The surface covered by the binder was a largely helical face of small ribosomal subunit protein bS20 from Chelativorans sp., rich in arginine and lysine and interspersed with valine and leucine. The binder was a nanobody (VHH), examined as a ranked series of variants, each made from and compared with the best design up to that point, the current lead. All structures were predicted, and the binding outcomes were computed from their interfaces rather than measured.

Target sequence: MANTTSAKKAVRKIARRTAINKTRRSRVRTYVRKVEEAIASGDKGAAEAALKAAQPELMRAATRGVLHKNTAARKVSRLARRVKTLNA

Starting nanobody sequence: QVQLQESGGGLVQPGSSLRLSCAASGFDFTFYSMAWVRQAPGKGPEWVSSIREDGGRIWYATSVKGRFSISRDNPSKTLYLQMNSLRPEDSAVYYCARAFYDPYKGEEDYRGQGTQVTVSS

Predicted complex (target, then binder):
Amino acid sequence: MANTTSAKKAVRKIARRTAINKTRRSRVRTYVRKVEEAIASGDKGAAEAALKAAQPELMRAATRGVLHKNTAARKVSRLARRVKTLNA
Amino acid sequence: QVQLQESGGGLVQPGSSLRLSCAASGFDFTFYSMAWVRQAPGKGPEWVSSIREDGGRIWYATSVKGRFSISRDNPSKTLYLQMNSLRPEDSAVYYCARAFYDPYKGEEDYRGQGTQVTVSS
Repeated sequence: MANTTSAKKAVRKIARRTAINKTRRSRVRTYVRKVEEAIASGDKGAAEAALKAAQPELMRAATRGVLHKNTAARKVSRLARRVKTLNA
Repeated sequence: QVQLQESGGGLVQPGSSLRLSCAASGFDFTFYSMAWVRQAPGKGPEWVSSIREDGGRIWYATSVKGRFSISRDNPSKTLYLQMNSLRPEDSAVYYCARAFYDPYKGEEDYRGQGTQVTVSS
């Protein structure tokens, strides 16, 4: 029979980690949305500032395992390209 | 404004095929992974399949692997789900969903109105 004290401790640890990771994922989405909104506004300066803020958040998400590092790099690259093309 | 509009659902017999489409607008389609999520009456939503923004990675739920095929056409901003060998348990409203994470499971930020698929004899 499994040790109920150890099982209860494992359940609490999983629940806490799940909540932290949900918050981390929501934070990344918010930073990316700010870049997208700045790009849509056509303000290159605002878009560059938003991207500068978002890039470390994407990289941190990869370090924390919330997002694969290749996915984080690809999203940064795609956002950077979109910001660059705002130069009419 | 993000808009996702599904179509292609219907009433079919077991073993039939259907192809669902999702027209996307109001956002950069090429930046996001896309997903299909379905919901049968009285049940919670079930993730069906996802596809990476460039089409380079594809994921399927075990229940549909080998029968369903997801694809996307980025120039036309359209997501597809080819459903073969349909079973009664595939009956559900199918939603097109915009997703951020790889692999996608249940954390879409937008989904459409849905298209009804009913598989019965």

Residues were numbered sequentially along each chain, without an antibody numbering scheme. All substitutions lay in the nanobody's binding loops, CDR1 to CDR3.

## Variant 1: F31I/D102Y

The F31I/D102Y substitutions greatly reduced predicted affinity. In the starting design, F31 of CDR1 lay against target V32, K75, R78 and L79, while D102 of CDR3 formed a hydrogen bond with target T71 and a salt bridge with R74. The variant could not be placed reliably on the target, and the loss could not be assigned to either change.

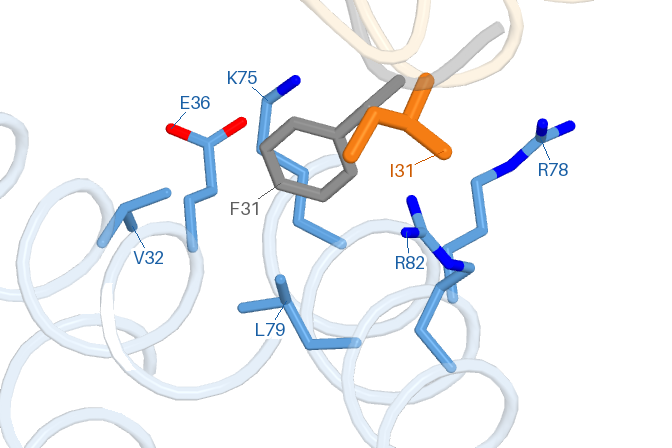
F31I overlaid on the earlier pose near target V32, K75, R78 and L79, with the old side chain gray, the new one orange and target residues blue. These views use one predicted model apiece and draw its polar contacts as dashes; the text goes by what most predictions agree on, which may be fewer bonds.

## Variant 2: F31K

With F31K in place, the binder was expected to bind far worse, and no dependable binding mode emerged. Lysine probably suited this site poorly because it removed a ring from target V32 and L79 and brought a positive charge near K75 and R78.

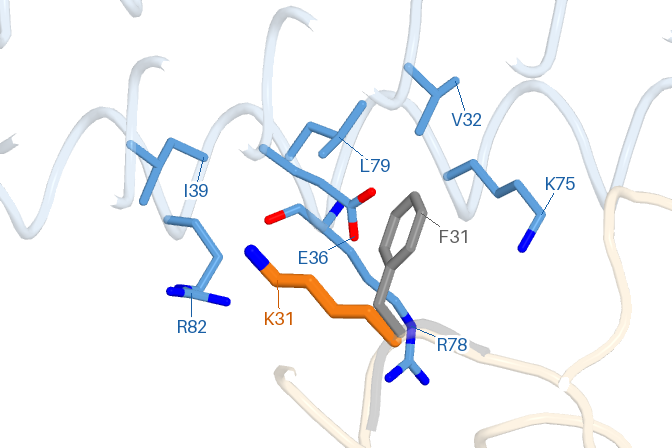
F31K overlaid on the earlier pose, among target V32, K75, R78 and L79.

## Variant 3: Y101F

Carrying Y101F, the modelled binder appeared to outbind the starting design. The CDR3 tyrosine had rested on target R25 and L67 and hydrogen-bonded to the R25 backbone, whereas phenylalanine lay against R25, V28, R29 and V66. Binder F100 also reached target L58, although binder D102 lost its hydrogen bond to T71. Removing the hydroxyl may have let the ring settle into a mostly nonpolar patch, outweighing the lost bonds. This variant became the current lead.

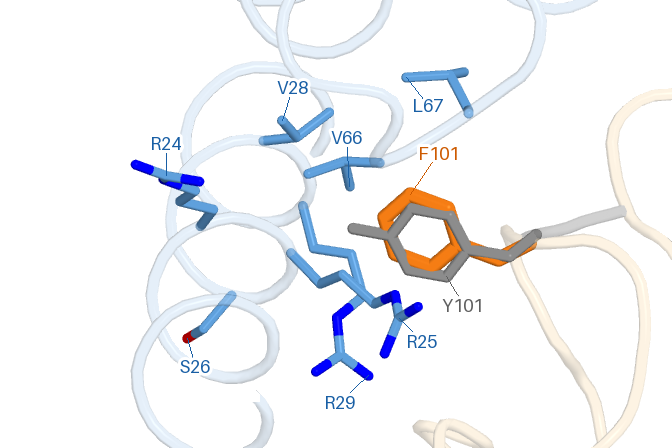
Y101F beside target R25, V28, R29, V66 and L67.

## Variant 4: Y32N

The Y32N substitution sharply lowered computed affinity. Y32 of CDR1 had both leaned on target E36 and hydrogen-bonded to it, but asparagine, presumably too short, kept no stable contact. Binder F100 also left target L58, and a new hydrogen bond from binder D102 to the target H68 backbone did not compensate.

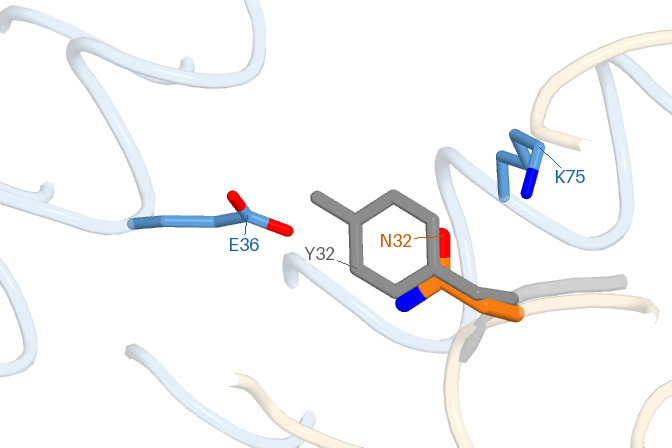
Y32N with target E36 and K75.

## Variant 5: E53L/F101D

With E53L/F101D, much weaker binding was predicted, and the orientation of the nanobody became uncertain. E53 of CDR2 had formed a salt bridge with target R74, which leucine could not supply. Aspartate at binder position 101 would have put a charge where the ring had covered target V28 and V66. Either change could have been responsible.

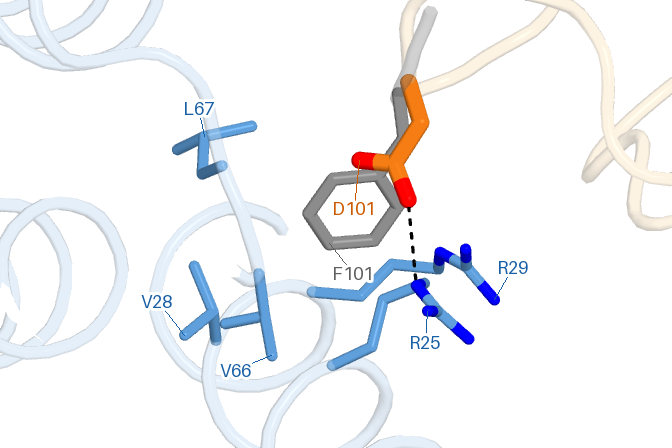
F101D with target R25, V28, R29 and V66.

## Variant 6: F31Y

The F31Y variant was predicted to underperform the current lead. Tyrosine preserved the contacts with target V32, K75, R78 and L79, kept the hydrogen bond from its own backbone to K75, and added one to the K75 backbone. The contacts therefore did not explain the decline, though a cost of partly burying the hydroxyl was possible.

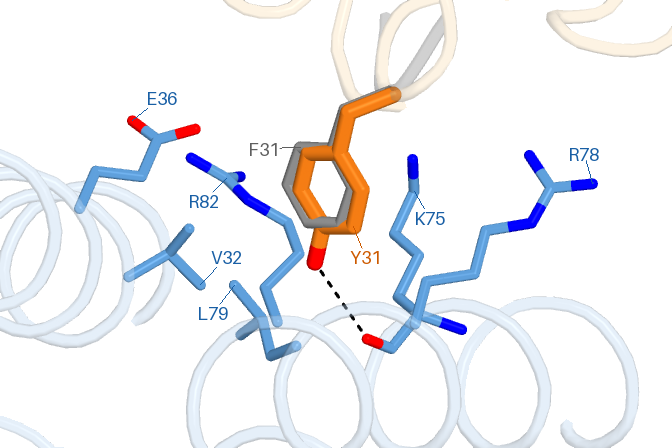
F31Y among target V32, K75, R78 and L79.

## Variant 7: F101L

The F101L substitution reduced modelled affinity. Leucine retained target R25 and V28 and reached L67, but gave up R29 and V66, while the neighbouring binder residue F100 lost contact with target L58 and K75. In this background, the smaller side chain seemed to loosen the fit of both CDR3 residues.

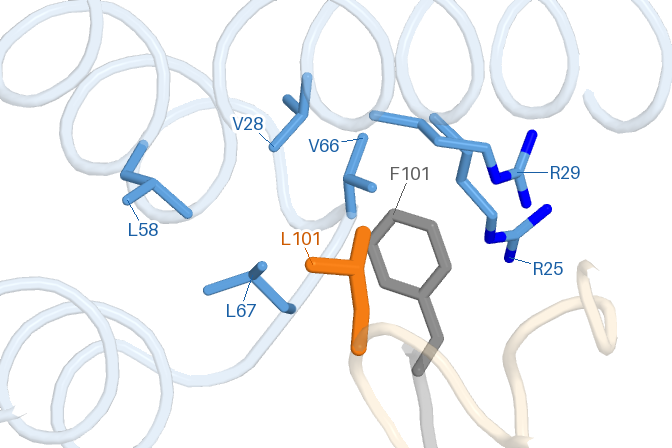
F101L near target R25, V28, R29, L58, V66 and L67.

## Variant 8: T30F/F101L

With T30F/F101L in place, the binder was expected to bind less well. In CDR1, a hydrogen bond from the T30 backbone to target R78 gave way to packing of the new ring against that arginine. Binder L101 met only target R25 and L67, and F100 again lost target L58. F101L had been unfavourable alone, and T30F evidently did not rescue it.

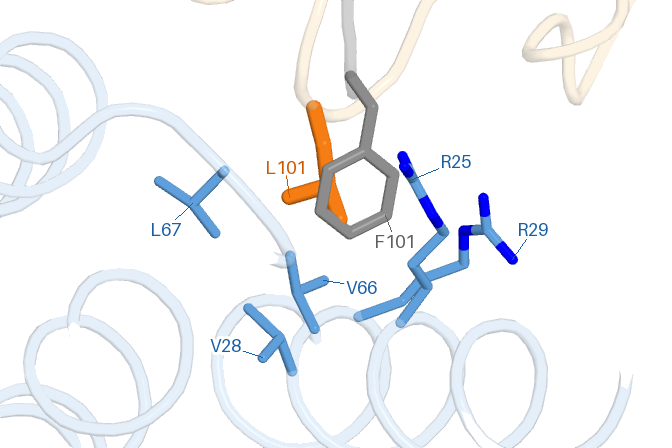
F101L with target R25, V28, R29, V66 and L67.

## Variant 9: F31Y/F100D

The F31Y/F100D variant fell far below the current lead in predicted binding and yielded no trustworthy complex. F100 of CDR3 had been seated among target V28, R29, V32, L58 and K75. Burying a carboxylate among these aliphatic groups would probably be costly despite the positive charges nearby, but F31Y had also been harmful alone, so the share of each was unresolved.

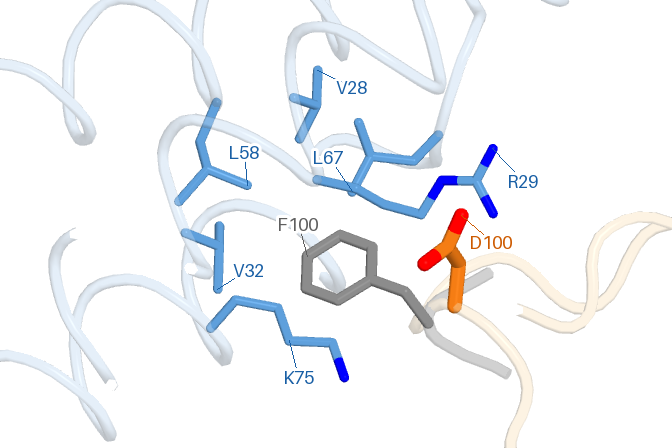
F100D overlaid on the earlier pose, among target V28, R29, V32, L58 and K75.

## Variant 10: F101G

The F101G substitution lowered predicted affinity. The ring's contacts with target R25, V28, R29 and V66 disappeared, and glycine only grazed L67. Binder F100 gained a backbone hydrogen bond to target K75 but lost L58. The uncovered nonpolar surface, perhaps together with a more flexible loop, was the likely cause.

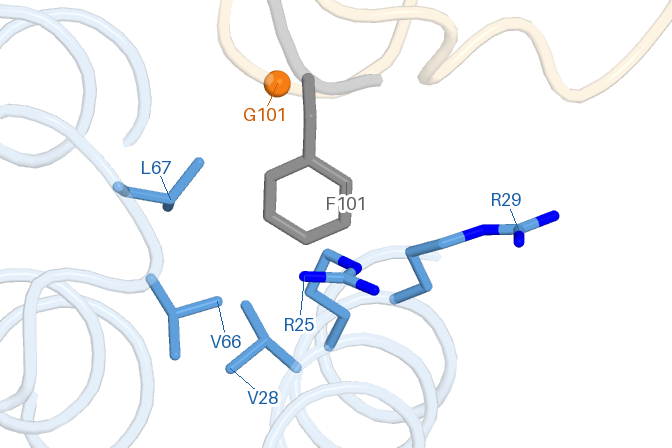
F101G beside target R25, V28, R29, V66 and L67.

## Variant 11: R52K/F100L

With R52K/F100L in place, the binder was predicted to bind better. R52 of CDR2 had stood close to the like-charged target R74, whereas lysine merely brushed T71. Binder L100 kept target V28, R29, V32 and K75, though not L58. Elsewhere, binder D109 gained contact with target R29, and binder E53 lost its salt bridge to R74. Reduced repulsion, a better fit of leucine, or both may have contributed. The pair was carried forward in the current lead.

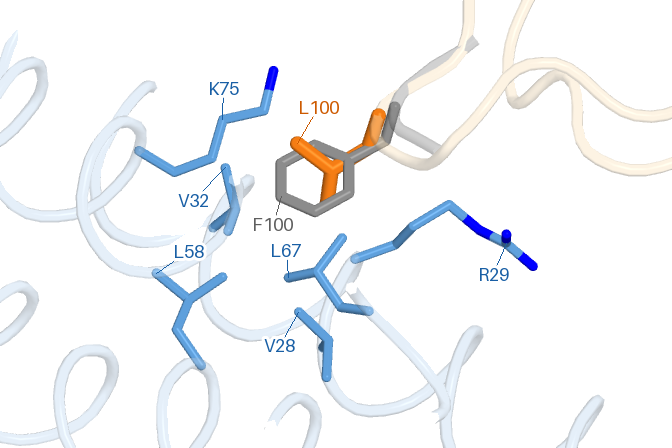
F100L among target V28, R29, V32, L58 and K75.

## Variant 12: D28L

Carrying D28L, the modelled binder underperformed the current lead by a wide margin. D28 of CDR1 had formed salt bridges with target R78 and R82, while leucine simply rested on R82. Binder T30 and F31 also lost their hold on target R78, suggesting that the aspartate helped position this arginine for the rest of the loop.

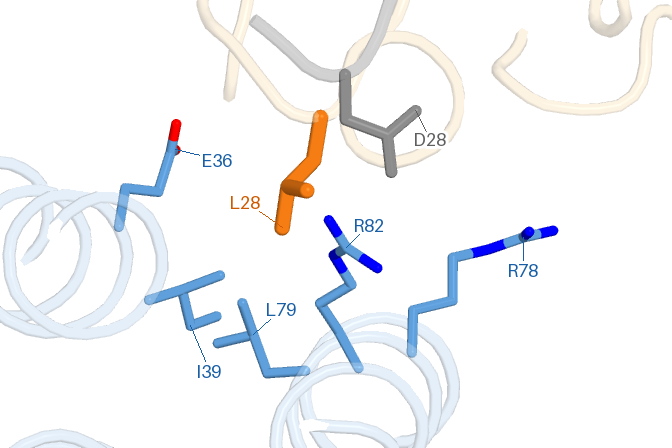
D28L near target R78, L79 and R82.

## Variant 13: F101L

The F101L substitution, now alongside K52 and L100, was roughly neutral with respect to predicted affinity. In this background, F101 touched target R25, V28, R29 and L67, and leucine kept only R25 and L67. The contacts did not explain the tolerance, but the contrast with variant 7 indicated that the effect depended on other binder residues. F101 was retained.

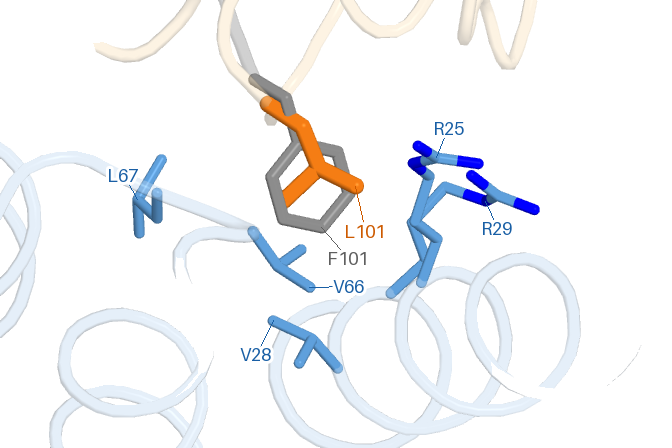
F101L beside target R25, V28, R29 and L67.

## Variant 14: F31T/K52R

With F31T/K52R, the binder was expected to bind far worse, and it could not be positioned with confidence. Threonine removed the ring that had covered target V32 and L79, while arginine may have restored the repulsion with target R74. The result agreed with the earlier sensitivity of position 31 without isolating it.

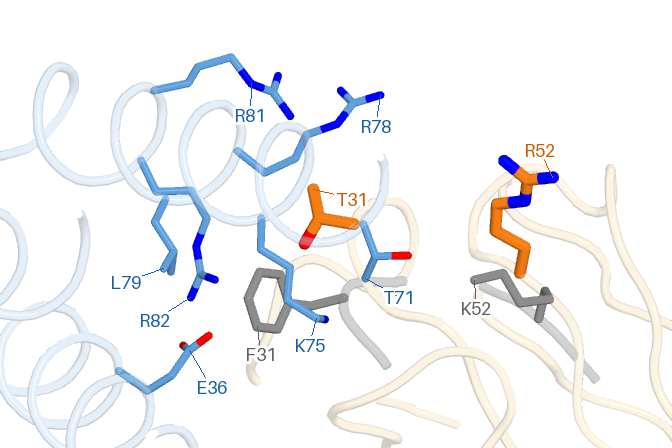
F31T/K52R with target T71, K75, R78 and L79.

## Variant 15: F101Y

The F101Y reversion trailed the current lead in computed binding. Tyrosine stayed against target R25, V28 and L67 but lost R29. Together with variant 3, this suggested that the site disfavoured the hydroxyl in both backgrounds.

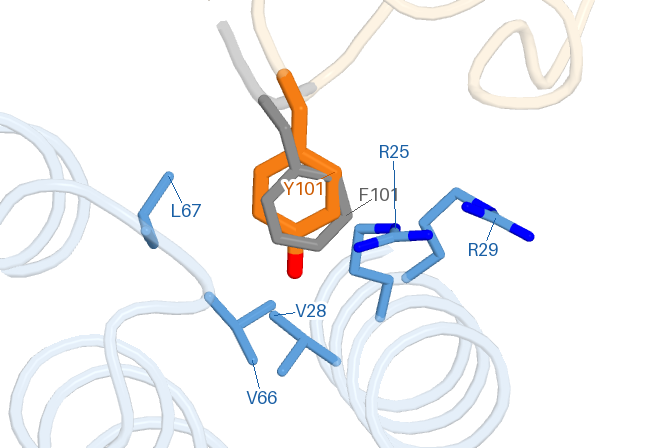
F101Y near target R25, V28, R29 and L67.

## Variant 16: L100F/F101L

The L100F/F101L substitutions greatly reduced predicted affinity and left no reliable pose. L100 and F101 had together covered target R25, V28, R29, V32, L67 and K75. Exchanging them preserved composition, so the placement of each side chain seemed to matter more than overall hydrophobicity. This variant differed from the neutral variant 13 only at position 100, which pointed to leucine as the better residue there, at least beside K52 and L101.

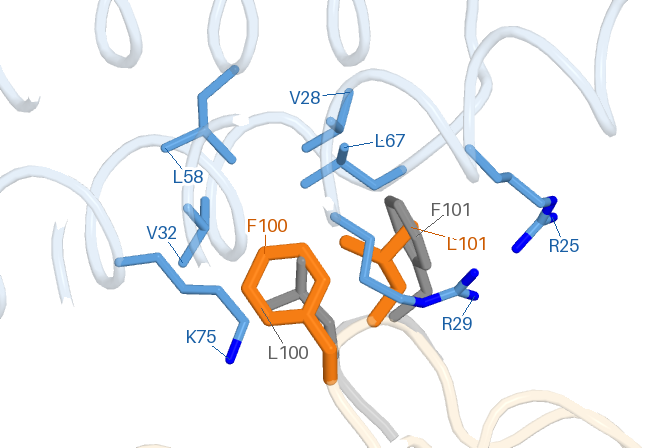
L100F/F101L among target R25, V28, R29, V32, L67 and K75.

## Variant 17: D28S/D109E

With D28S/D109E in place, weaker binding was predicted. Serine lost the salt bridges to target R78 and R82, keeping only a marginal contact with R82, and binder T30 lost its hydrogen bond to R78. In CDR3, E109 met target R29 as aspartate had. The missing charge at position 28 was thus the likelier cause, although the changes were not separated.

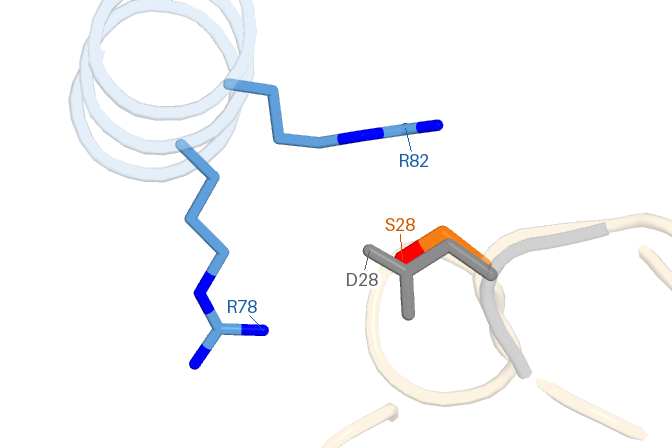
D28S with target R78 and R82.

## Variant 18: Y32N/F101Q

The Y32N/F101Q variant was computed to fall far short of the current lead, with no well-defined placement. It lacked both the ring that met target E36 and the ring that covered target R25, V28, R29 and L67. Y32N alone had been very damaging in an earlier lead, so the cost of glutamine could not be judged.

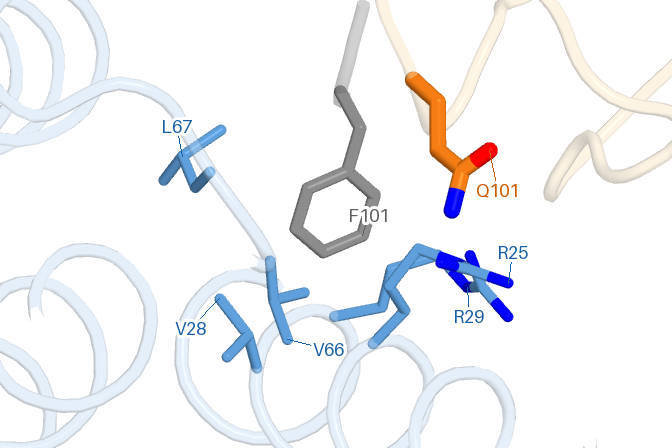
F101Q overlaid on the earlier pose, beside target R25, V28, R29 and L67.

## Variant 19: Y32F

The Y32F substitution enhanced predicted affinity. Phenylalanine remained against target E36 without the hydrogen bond, and binder R98 gained a salt bridge to that glutamate. In CDR3, K105 came to rest on target R25, while the packing of E107 shifted from target R25 to K22. Removing the hydroxyl may have freed E36 for a charged partner, and comparison with Y32N suggested that the ring was the useful part of the tyrosine. This variant became the current lead.

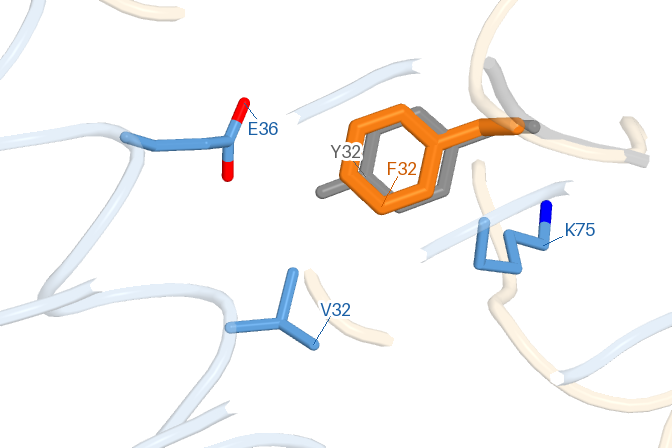
Y32F near target V32, E36 and K75.

## The resulting design and the target's preferences

The best design overall was variant 19, which carried Y32F/R52K/F100L/Y101F. It ranked far above the start in predicted binding, and its interface was modelled with moderate confidence.

Final nanobody sequence: QVQLQESGGGLVQPGSSLRLSCAASGFDFTFFSMAWVRQAPGKGPEWVSSIKEDGGRIWYATSVKGRFSISRDNPSKTLYLQMNSLRPEDSAVYYCARALFDPYKGEEDYRGQGTQVTVSS

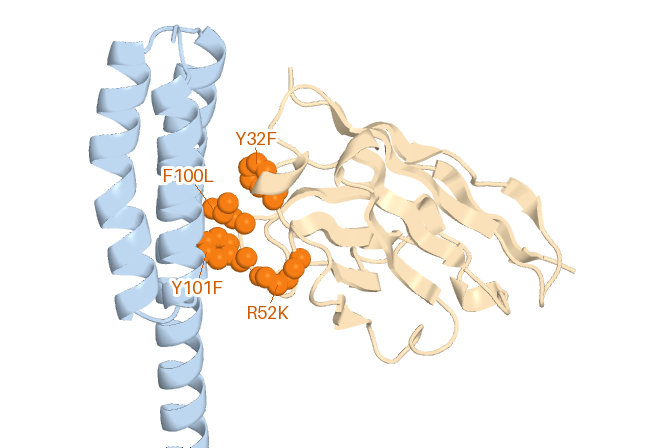
The whole final complex, with the target pale blue, the binder pale orange and the side chains that differ from the start as orange spheres.

The predictions favoured a nonpolar centre built from binder positions 31, 100 and 101. Position 31, against target V32 and L79, did best with phenylalanine, and even tyrosine fell short. Position 100, over target V28 and V32, was best served by leucine, which entered together with lysine at 52. Position 101, beside target R25, V28, R29, V66 and L67, preferred phenylalanine and tolerated leucine only in the K52/L100 background. Next to this centre, position 32 favoured a plain aromatic ring against target E36, with binder R98 supplying the countercharge.

Around the centre, the favoured design met the basic target with acidic side chains. Binder D28, paired with target R78 and R82, had the clearest support, whereas the salt bridges from E53 to target K75 and from E107 to target R25 and R29 were not tested in isolation. The predictions argued against removing the charge at 28, shrinking the rings at 31 or 32, placing charges in the nonpolar centre, and adding ring hydroxyls at 31, 32 or 101, even where these offered another hydrogen bond.